Biochemist: The target is a DNA-binding MarR family transcriptional regulator from Hungatella: MYESNIIWLLKQLNISLDQYGREEMKDEDITPSQGWVLNYLFSCGEQAKYATDIHAESGISRAAISSILKGLKKGGYIEMRAVSGDDRKKGITLTAKAYRAREMIESVLKRQMERLCSGLSGEELELFTYTLNRMISNIKTDCVKEE

The starting nanobody, numbered sequentially along its chain, is: QVQLVESGGGSVQAGGSLRLSCAASGNTSRLQTMGWFRQAPGKEREGVAALSKQWFFTYYADSVKGRFTVSLDNAKNTVYLQMNSLKPEDTALYYCAAVTRYSGSSAIPEEDVDYWGQGTQVTVSA

Structure prediction before any mutation:
């Protein structure tokens, strides 16, 4: 009974979150995933960052991260520069445009989180997070090898 | 459990800068938000700055906006507080704080703090 609903609910939630974020960020022409990556980069301060750091932090696939970064570069929010002649590894820096948009981006993501979690207790959110992480672990390739 | 160890406190003159660090050790995977509180002599402890680990939302008290910056190095489980343009009013004992419950993007309520550091003294001379 509960199993029949979980996958469809997760898909529907993801679609709804994406639609909400796109409408809230349309003036800056950035996606919710792009906003998250920008917030991560803002949180790093002066630390040098690479796509591998974003992958390690988020668990988002390398291909998806590459697509996100390409969009941010096209939009003028980041620059990418090769490290000592290695074009495969590029350092990521925020532009003045990104810093001008920072407060708007953070505000939109905060509103999205607040709306998503409205009426939910801290205990409910903690249990949901724990359960979701367990499900992610169950489906990951590394965890599958134990079966 | 989680242990929080602060460092970087000290004495500076007004207009100076200090950088505080707080290294978290133990079972840090459940931490949701880390931040800084301070307590000046004769005053109640107040929230200074915070950063959520999942969405990287930041909070700053109005008195420190534009002067203080919180940042995170998840690889080292370390949160930093860069304090610039320090004023004598910033003199306080600064505490690292961590929360394991979801707390959103706002200030950490003191009653929700699950782990405290021992505190590090910051003294700003006129």
């Amino acid at each position: 009974m509960y199993e029949s609903n979980i996958i469809w609910l997760l898909k529907q939630l993801n679609i709804s979150l994406d639609q909400y974020g796109r409408e809230e960020m349309k003036d800056e022409d950035i996606t919710p995933s792009q906003g998250w990556v920008l917030n991560y980069l803002f949180s790093c301060g002066e630390q040098a960052k690479y796509a591998t750091d974003i992958h390690a932090e988020s668990g988002i696939s390398r291909a998806a991260i590459s697509s996100i970064l390409k969009g941010l570069k096209k939009g003028g929010y980041i620059e990418m520069r090769a490290v000592s002649g290695d074009d495969r590894k590029k350092g990521i820096t925020l532009t003045a445009k990104a810093y001008r948009a920072r407060e708007m981006i953070e505000s939109v993501l905060k509103r999205q989180m607040e709306r998503l979690c409205s009426g939910l207790s801290g205990e409910e959110l903690e249990l949901f997070t724990y359960t979701l992480n367990r499900m992610i672990s169950n489906i990951k390739t590394d965890c599958v090898k134990e079966e | 459990q989680v242990q929080l160890v602060e460092s970087g406190g000290g004495s500076v003159q007004a207009g100076g800068s200090l950088r505080l660090s707080c290294a978290a050790s133990g079972n840090t995977s459940r931490l949701q938000t880390m931040g800084w509180f301070r307590q000046a002599p004769g005053k109640e402890r107040e929230g200074v700055a915070a950063l959520s680990k999942q969405w990287f939302f930041t909070y700053y008290a109005d008195s420190v906006k534009g002067r203080f910056t919180v940042s995170l190095d998840n690889a080292k489980n370390t949160v930093y507080l860069q304090m610039n343009s320090l004023k004598p009013e910033d003199t306080a004992l600064y505490y690292c704080a961590a929360v394991t419950r979801y707390s959103g993007s706002s200030a950490i309520p003191e009653e929700d703090v699950d782990y405290w550091g021992q505190g590090t003294q910051v003294t700003v001379s006129a």

Structural biologist: All structures and binding changes here are computed predictions, not measurements.

Biochemist: Would the nanobody with L51F and S105V bind better or worse than the starting design?

Structural biologist: Far worse, by prediction. Binder L51 in CDR2 originally rests against target S43, while S105 in CDR3 has no steady partner. The variant has no reliable placement on the target, so neither substitution can be singled out. The start remains the working design.

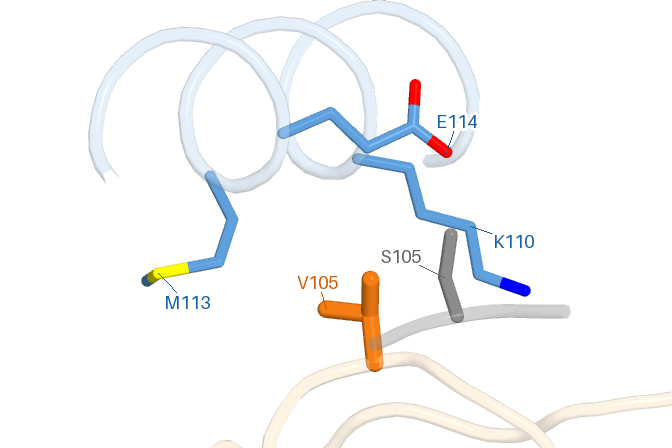
S105V, with the old side chain gray, the new one orange, and target K110, M113 and E114 blue. In every panel, a dashed line is a polar contact in that particular model; the text goes by what most predictions agree on, which may be fewer bonds.

Biochemist: What is the expected outcome of R30T, Q54F, W55F and S103G?

Structural biologist: Likely severely impaired, with no dependable pose. Binder R30 normally forms a salt bridge with target E126, Q54 makes a backbone hydrogen bond to target W36, and W55 lies against target W36, L109 and M113. Removing the charge and shrinking that ring may both cost something.

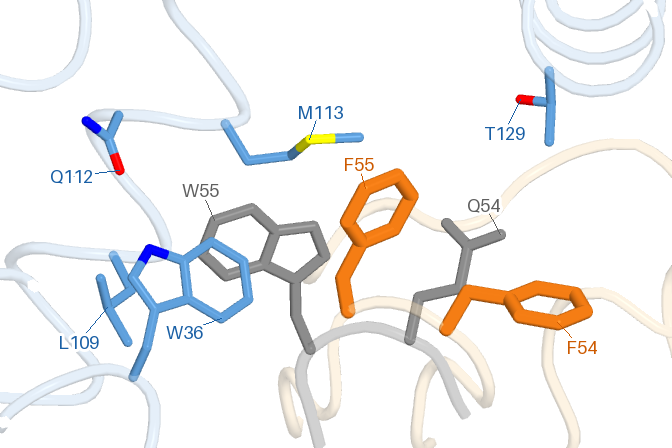
W55F and Q54F, shown with target W36, L109 and M113.

Biochemist: I'm considering ordering R30Q, F57I, T58I and S105D. Better or worse?

Structural biologist: Much worse; predicted binding drops and no clear complex emerges. In the working design, binder F57 covers target L109, K110 and M113, and T58 hydrogen-bonds to target E106 and K110. Isoleucine lacks threonine's hydroxyl, which may be part of the trouble.

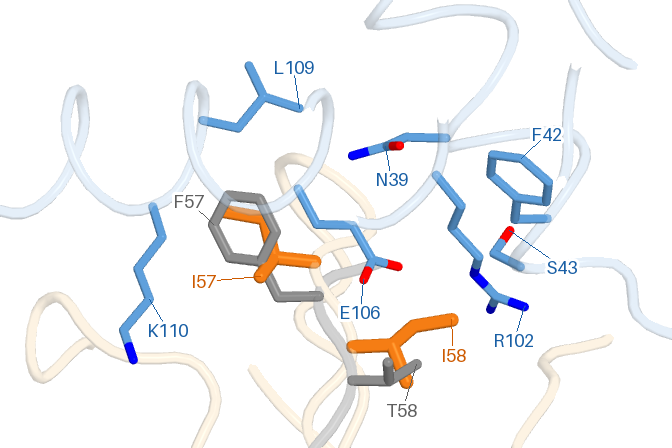
F57I and T58I near target E106, L109 and K110.

Biochemist: After R30K, F57V, T58N and G104Y, does the binder attach better?

Structural biologist: Yes, it is predicted to, and this becomes the working design. Where glycine had no steady contact, binder Y104 lies across target M113, E114, C117 and L125. Binder N58 keeps a hydrogen bond to target E106, but K30 loses the salt bridge and V57 no longer reaches target L109. The new ring, covering largely nonpolar helical surface, plausibly outweighs those losses, though it isn't tested alone.

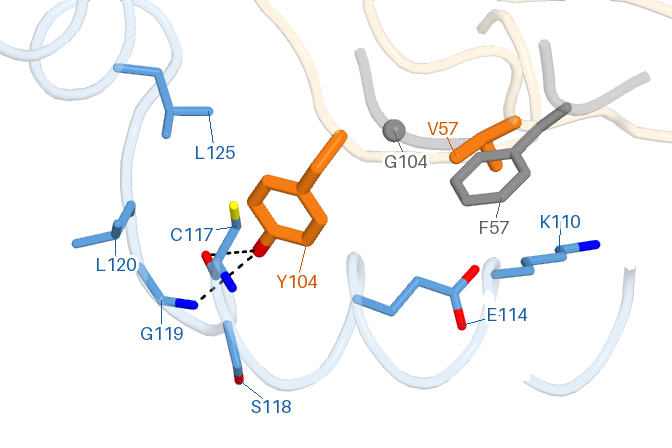
F57V and G104Y with target K110, E114, C117 and L125.

Biochemist: Frankly, are F56L, V57E and R101Q bad news for binding?

Structural biologist: Yes, modelled binding suffers badly, leaving no trustworthy pose. Binder F56 normally sits against target Y40 and S43, V57 meets target K110 and M113, and R101 only grazes the target. Losing an aromatic ring or putting a charge beside methionine could be responsible.

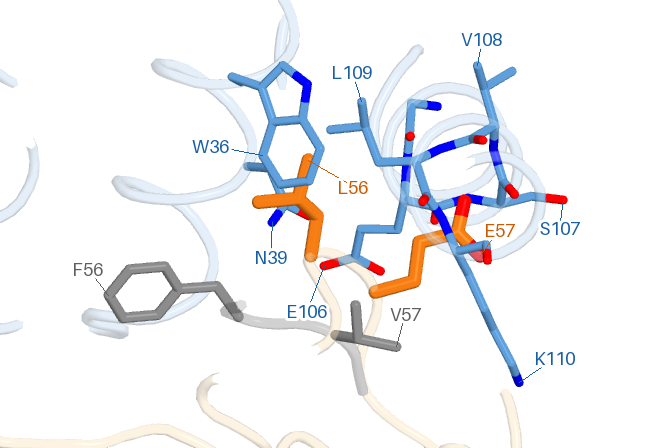
F56L and V57E laid onto the earlier pose, with target W36, N39 and K110.

Biochemist: If the working design acquired W55S, N58D, Y102H and S106T, which way would binding move?

Structural biologist: Sharply downward in the prediction, with no settled placement. Binder W55 currently touches target M113, and Y102 spans target G122, L125, E126 and T129. Both become smaller and more polar, while binder D58 might repel target E106, the asparagine's hydrogen-bond partner.

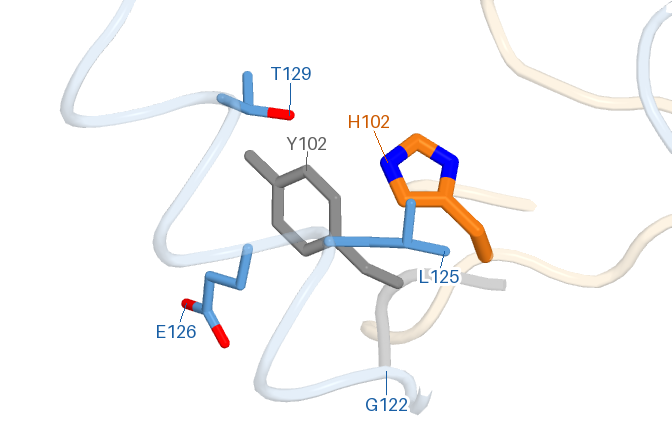
Y102H laid onto the earlier pose, beside target G122, L125, E126 and T129.

Biochemist: Would a variant with W55F, F56Y, R101Q and Y104H bind better or worse?

Structural biologist: Far worse than the working design, as computed. Histidine may cover target M113, C117 and L125 less well than binder Y104 does. But two CDR2 rings change too, and there is no credible pose to separate the effects.

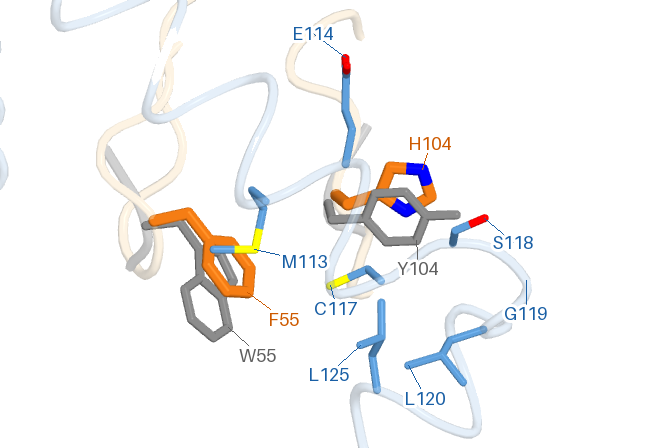
Y104H and W55F with target M113, E114, C117 and L125.

Biochemist: What should I expect from L51S, F56Y, V57A and S103G?

Structural biologist: Expect greatly impaired binding; the variant finds no convincing fit. Serine and alanine shorten the binder side chains that meet target S43, K110 and M113, which could leave gaps. The added hydroxyl at binder position 56 may also be hard to accommodate.

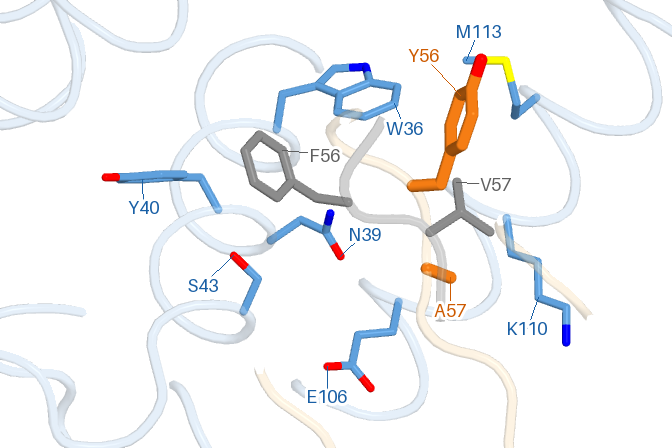
F56Y and V57A laid onto the earlier pose, with target Y40, S43, K110 and M113.

Biochemist: Suppose I order F56L with Y104D. Is that better or worse?

Structural biologist: Much worse; expected binding falls and the pose becomes uncertain. Both substitutions remove interface rings. Aspartate would also bring a negative charge to a mostly nonpolar patch beside target E114, probably a poor match.

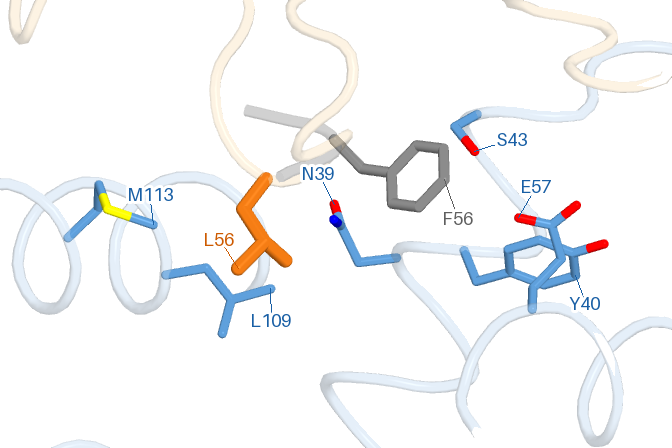
F56L among target N39, Y40, S43 and E57.

Biochemist: Does the binder attach better after W55Y and S106T?

Structural biologist: Yes, in the model it does, and both carry forward. Binder Y55 touches target M113 just as tryptophan did, while T106 gives up serine's contact with target K110. These contacts don't explain the gain.

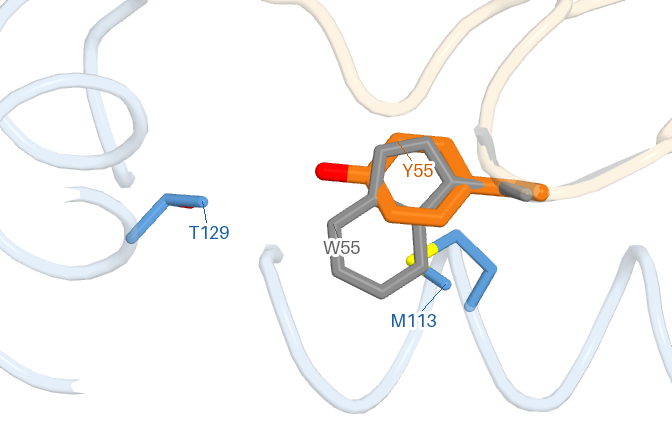
W55Y shown with target M113 and T129.

Biochemist: Plainly, do Y55F, V57M, Y102F and Y104G hurt?

Structural biologist: Yes, predicted binding suffers heavily. Binder Y104 presses on target E114, C117 and S118, whereas glycine only skims that region. Binder F55 loses target M113, and F102 shifts toward it, leaving target G122, E126 and T129. Wider packing by binder M57 and a salt bridge from R101 to target E126 apparently cannot compensate.

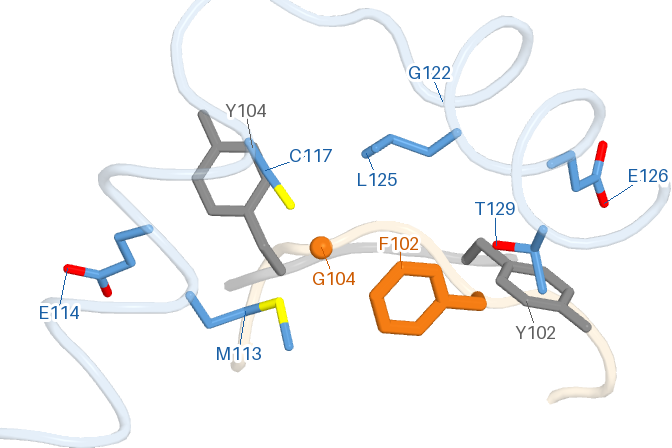
Y102F and Y104G with target M113, C117, L125 and E126.

Biochemist: Hypothetically, where would V57F and V99T move binding?

Structural biologist: Probably nowhere; the prediction stays flat, so the working design stands. Binder F57 reaches target W36, L109 and M113 as well as valine's partner, K110, and position 99 has no steady contact either way. Binder Y104 loses target S118, but it is unclear why the extra packing brings no net gain.

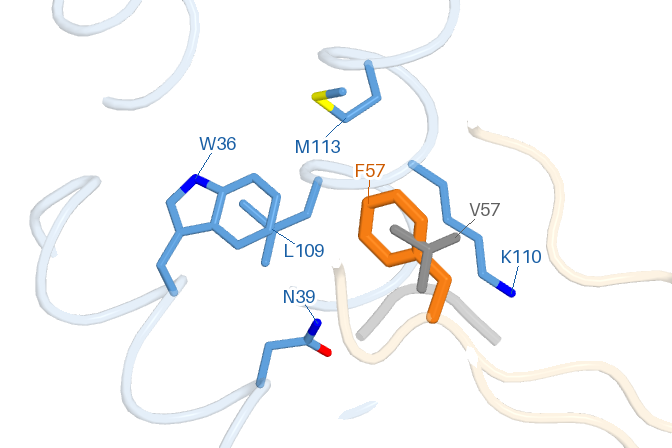
V57F among target W36, L109, K110 and M113.

Biochemist: Would Q32H with Y104I bind better or worse?

Structural biologist: Worse, according to the model. Binder position 32 has no steady partner before or after. Binder I104 meets target M113, E114, C117 and L125, so the patch stays occupied. A branched side chain may fit it less well than a flat ring, though an indirect effect of Q32H remains possible.

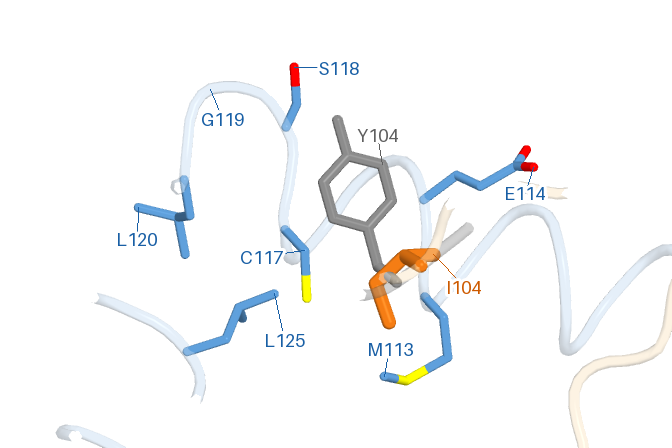
Y104I beside target M113, E114, C117 and L125.

Biochemist: Give me the expected outcome of Y55F, V57F, Y102F and Y104G.

Structural biologist: Likely strongly impaired, with no reliable complex. This repeats the earlier removal of these tyrosines, with phenylalanine instead of methionine at binder position 57. Neither rescues it, suggesting that packing there cannot replace what the tyrosines collectively supply.

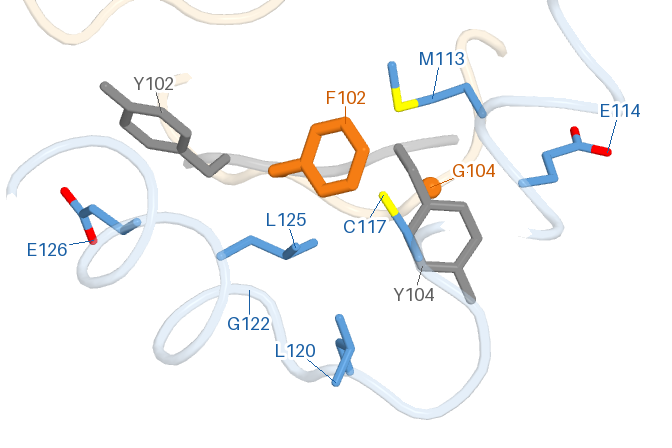
Y102F and Y104G with target E114, C117, G122 and L125.

Biochemist: If I order K30R with V57F, do I get better or worse binding?

Structural biologist: Neither; it is predicted to be about the same, and neither substitution is kept. Binder R30 regains its salt bridge to target E126 and F57 again packs broadly, while F56 loses its backbone hydrogen bond to target N39. The changes may cancel, or the salt bridge may be worth little.

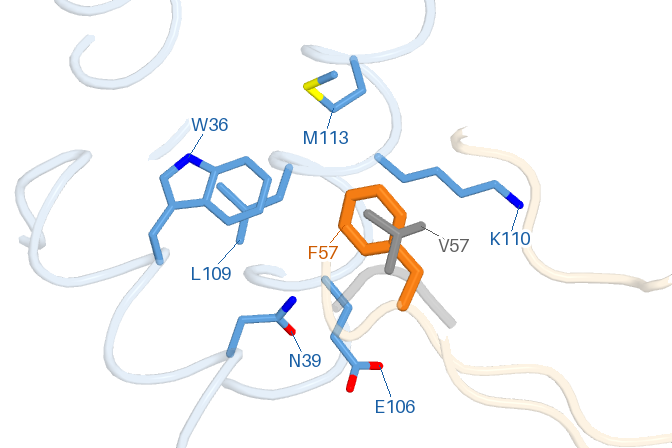
V57F with target W36, N39, L109 and M113.

Biochemist: After V57F, N58T and T106S, does it attach better than before?

Structural biologist: Yes, computed binding improves, and all three are kept. Binder F57 spreads over target W36, L109, K110 and M113, while Y55 gains contacts with target W36 and N39. Binder T58 keeps asparagine's partners and adds a backbone hydrogen bond to target E106; S106 just brushes target K110. Since V57F brought no gain in other combinations, T58 may help seat the loop, but no variant isolates it.

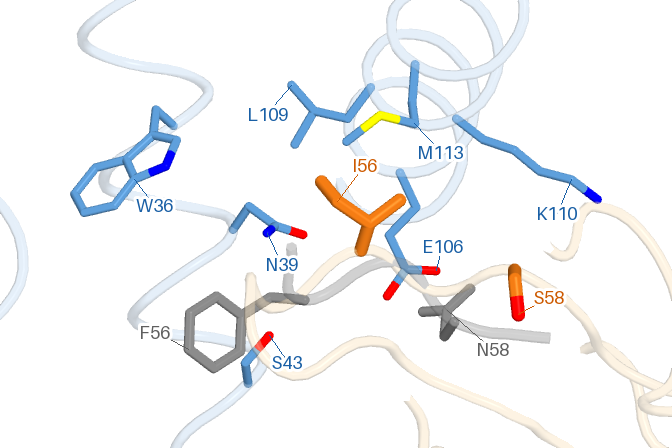
F56I and N58S with target N39, S43, E106 and K110.

Biochemist: Which design comes out best overall?

Structural biologist: Before that, one variant belongs just ahead of the last, on the working design that still has V57, N58 and T106: F56I, N58S and S103G. Its predicted binding is far worse, with no dependable pose. Isoleucine removes the binder ring that meets target W36, Y40 and S43, and serine may not hold target E106 as asparagine does. It is discarded, so V57F, N58T and T106S are made on that same working design.

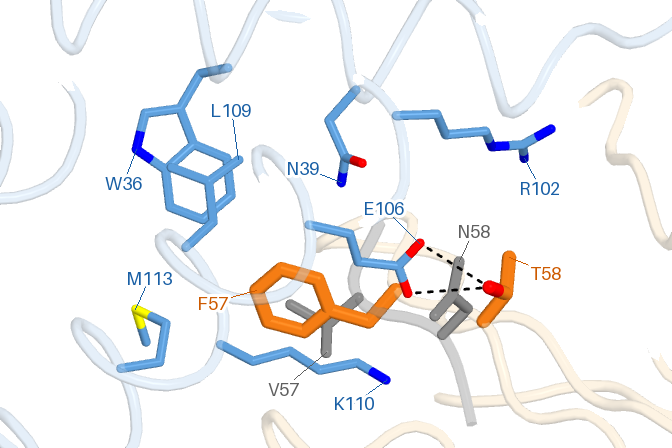
V57F and N58T with target W36, E106, K110 and M113.

Biochemist: And the overall best?

Structural biologist: The variant with V57F, N58T and T106S, predicted to bind far better than the start. Those substitutions restore starting residues, so its net changes are only R30K, W55Y and G104Y: QVQLVESGGGSVQAGGSLRLSCAASGNTSKLQTMGWFRQAPGKEREGVAALSKQYFFTYYADSVKGRFTVSLDNAKNTVYLQMNSLKPEDTALYYCAAVTRYSYSSAIPEEDVDYWGQGTQVTVSA

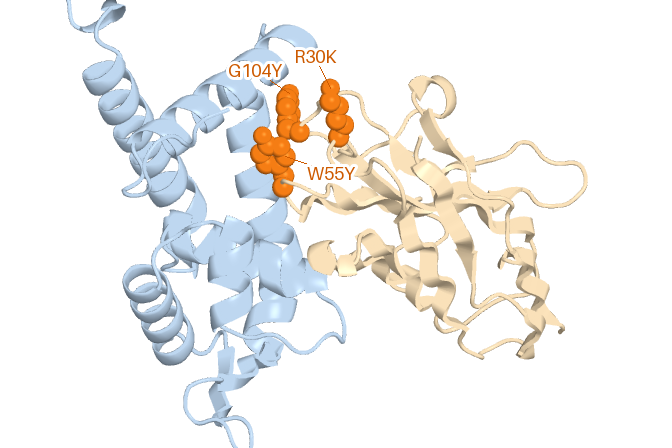
The final complex, with the target pale blue, the binder pale orange, and side chains that differ from the start as orange spheres.

Biochemist: So what does this target want from a binder?

Structural biologist: The predictions favor aromatic rings laid across its helices. In CDR2, that means Y55 on target W36 and M113, F56 on target N39, Y40, S43 and E57, and F57 on target W36, L109, K110 and M113. Beside them, they favor a neutral hydrogen-bonding residue, binder T58, facing target E106 and K110. Binder L51 and framework residues L72, D73 and N74 add contacts around target S43, Q47 and E57, though those framework positions are never varied.

In CDR3, they favor Y102 against target L125 and E126, and Y104 over target M113, E114, C117 and L125. The salt bridge from binder position 30 appears dispensable. They disfavor variants that replace binder F56, Y102 or Y104, put phenylalanine or serine at 55, or bring acidic side chains to 57, 58 or 104, although each warning rests on substitutions made in combination.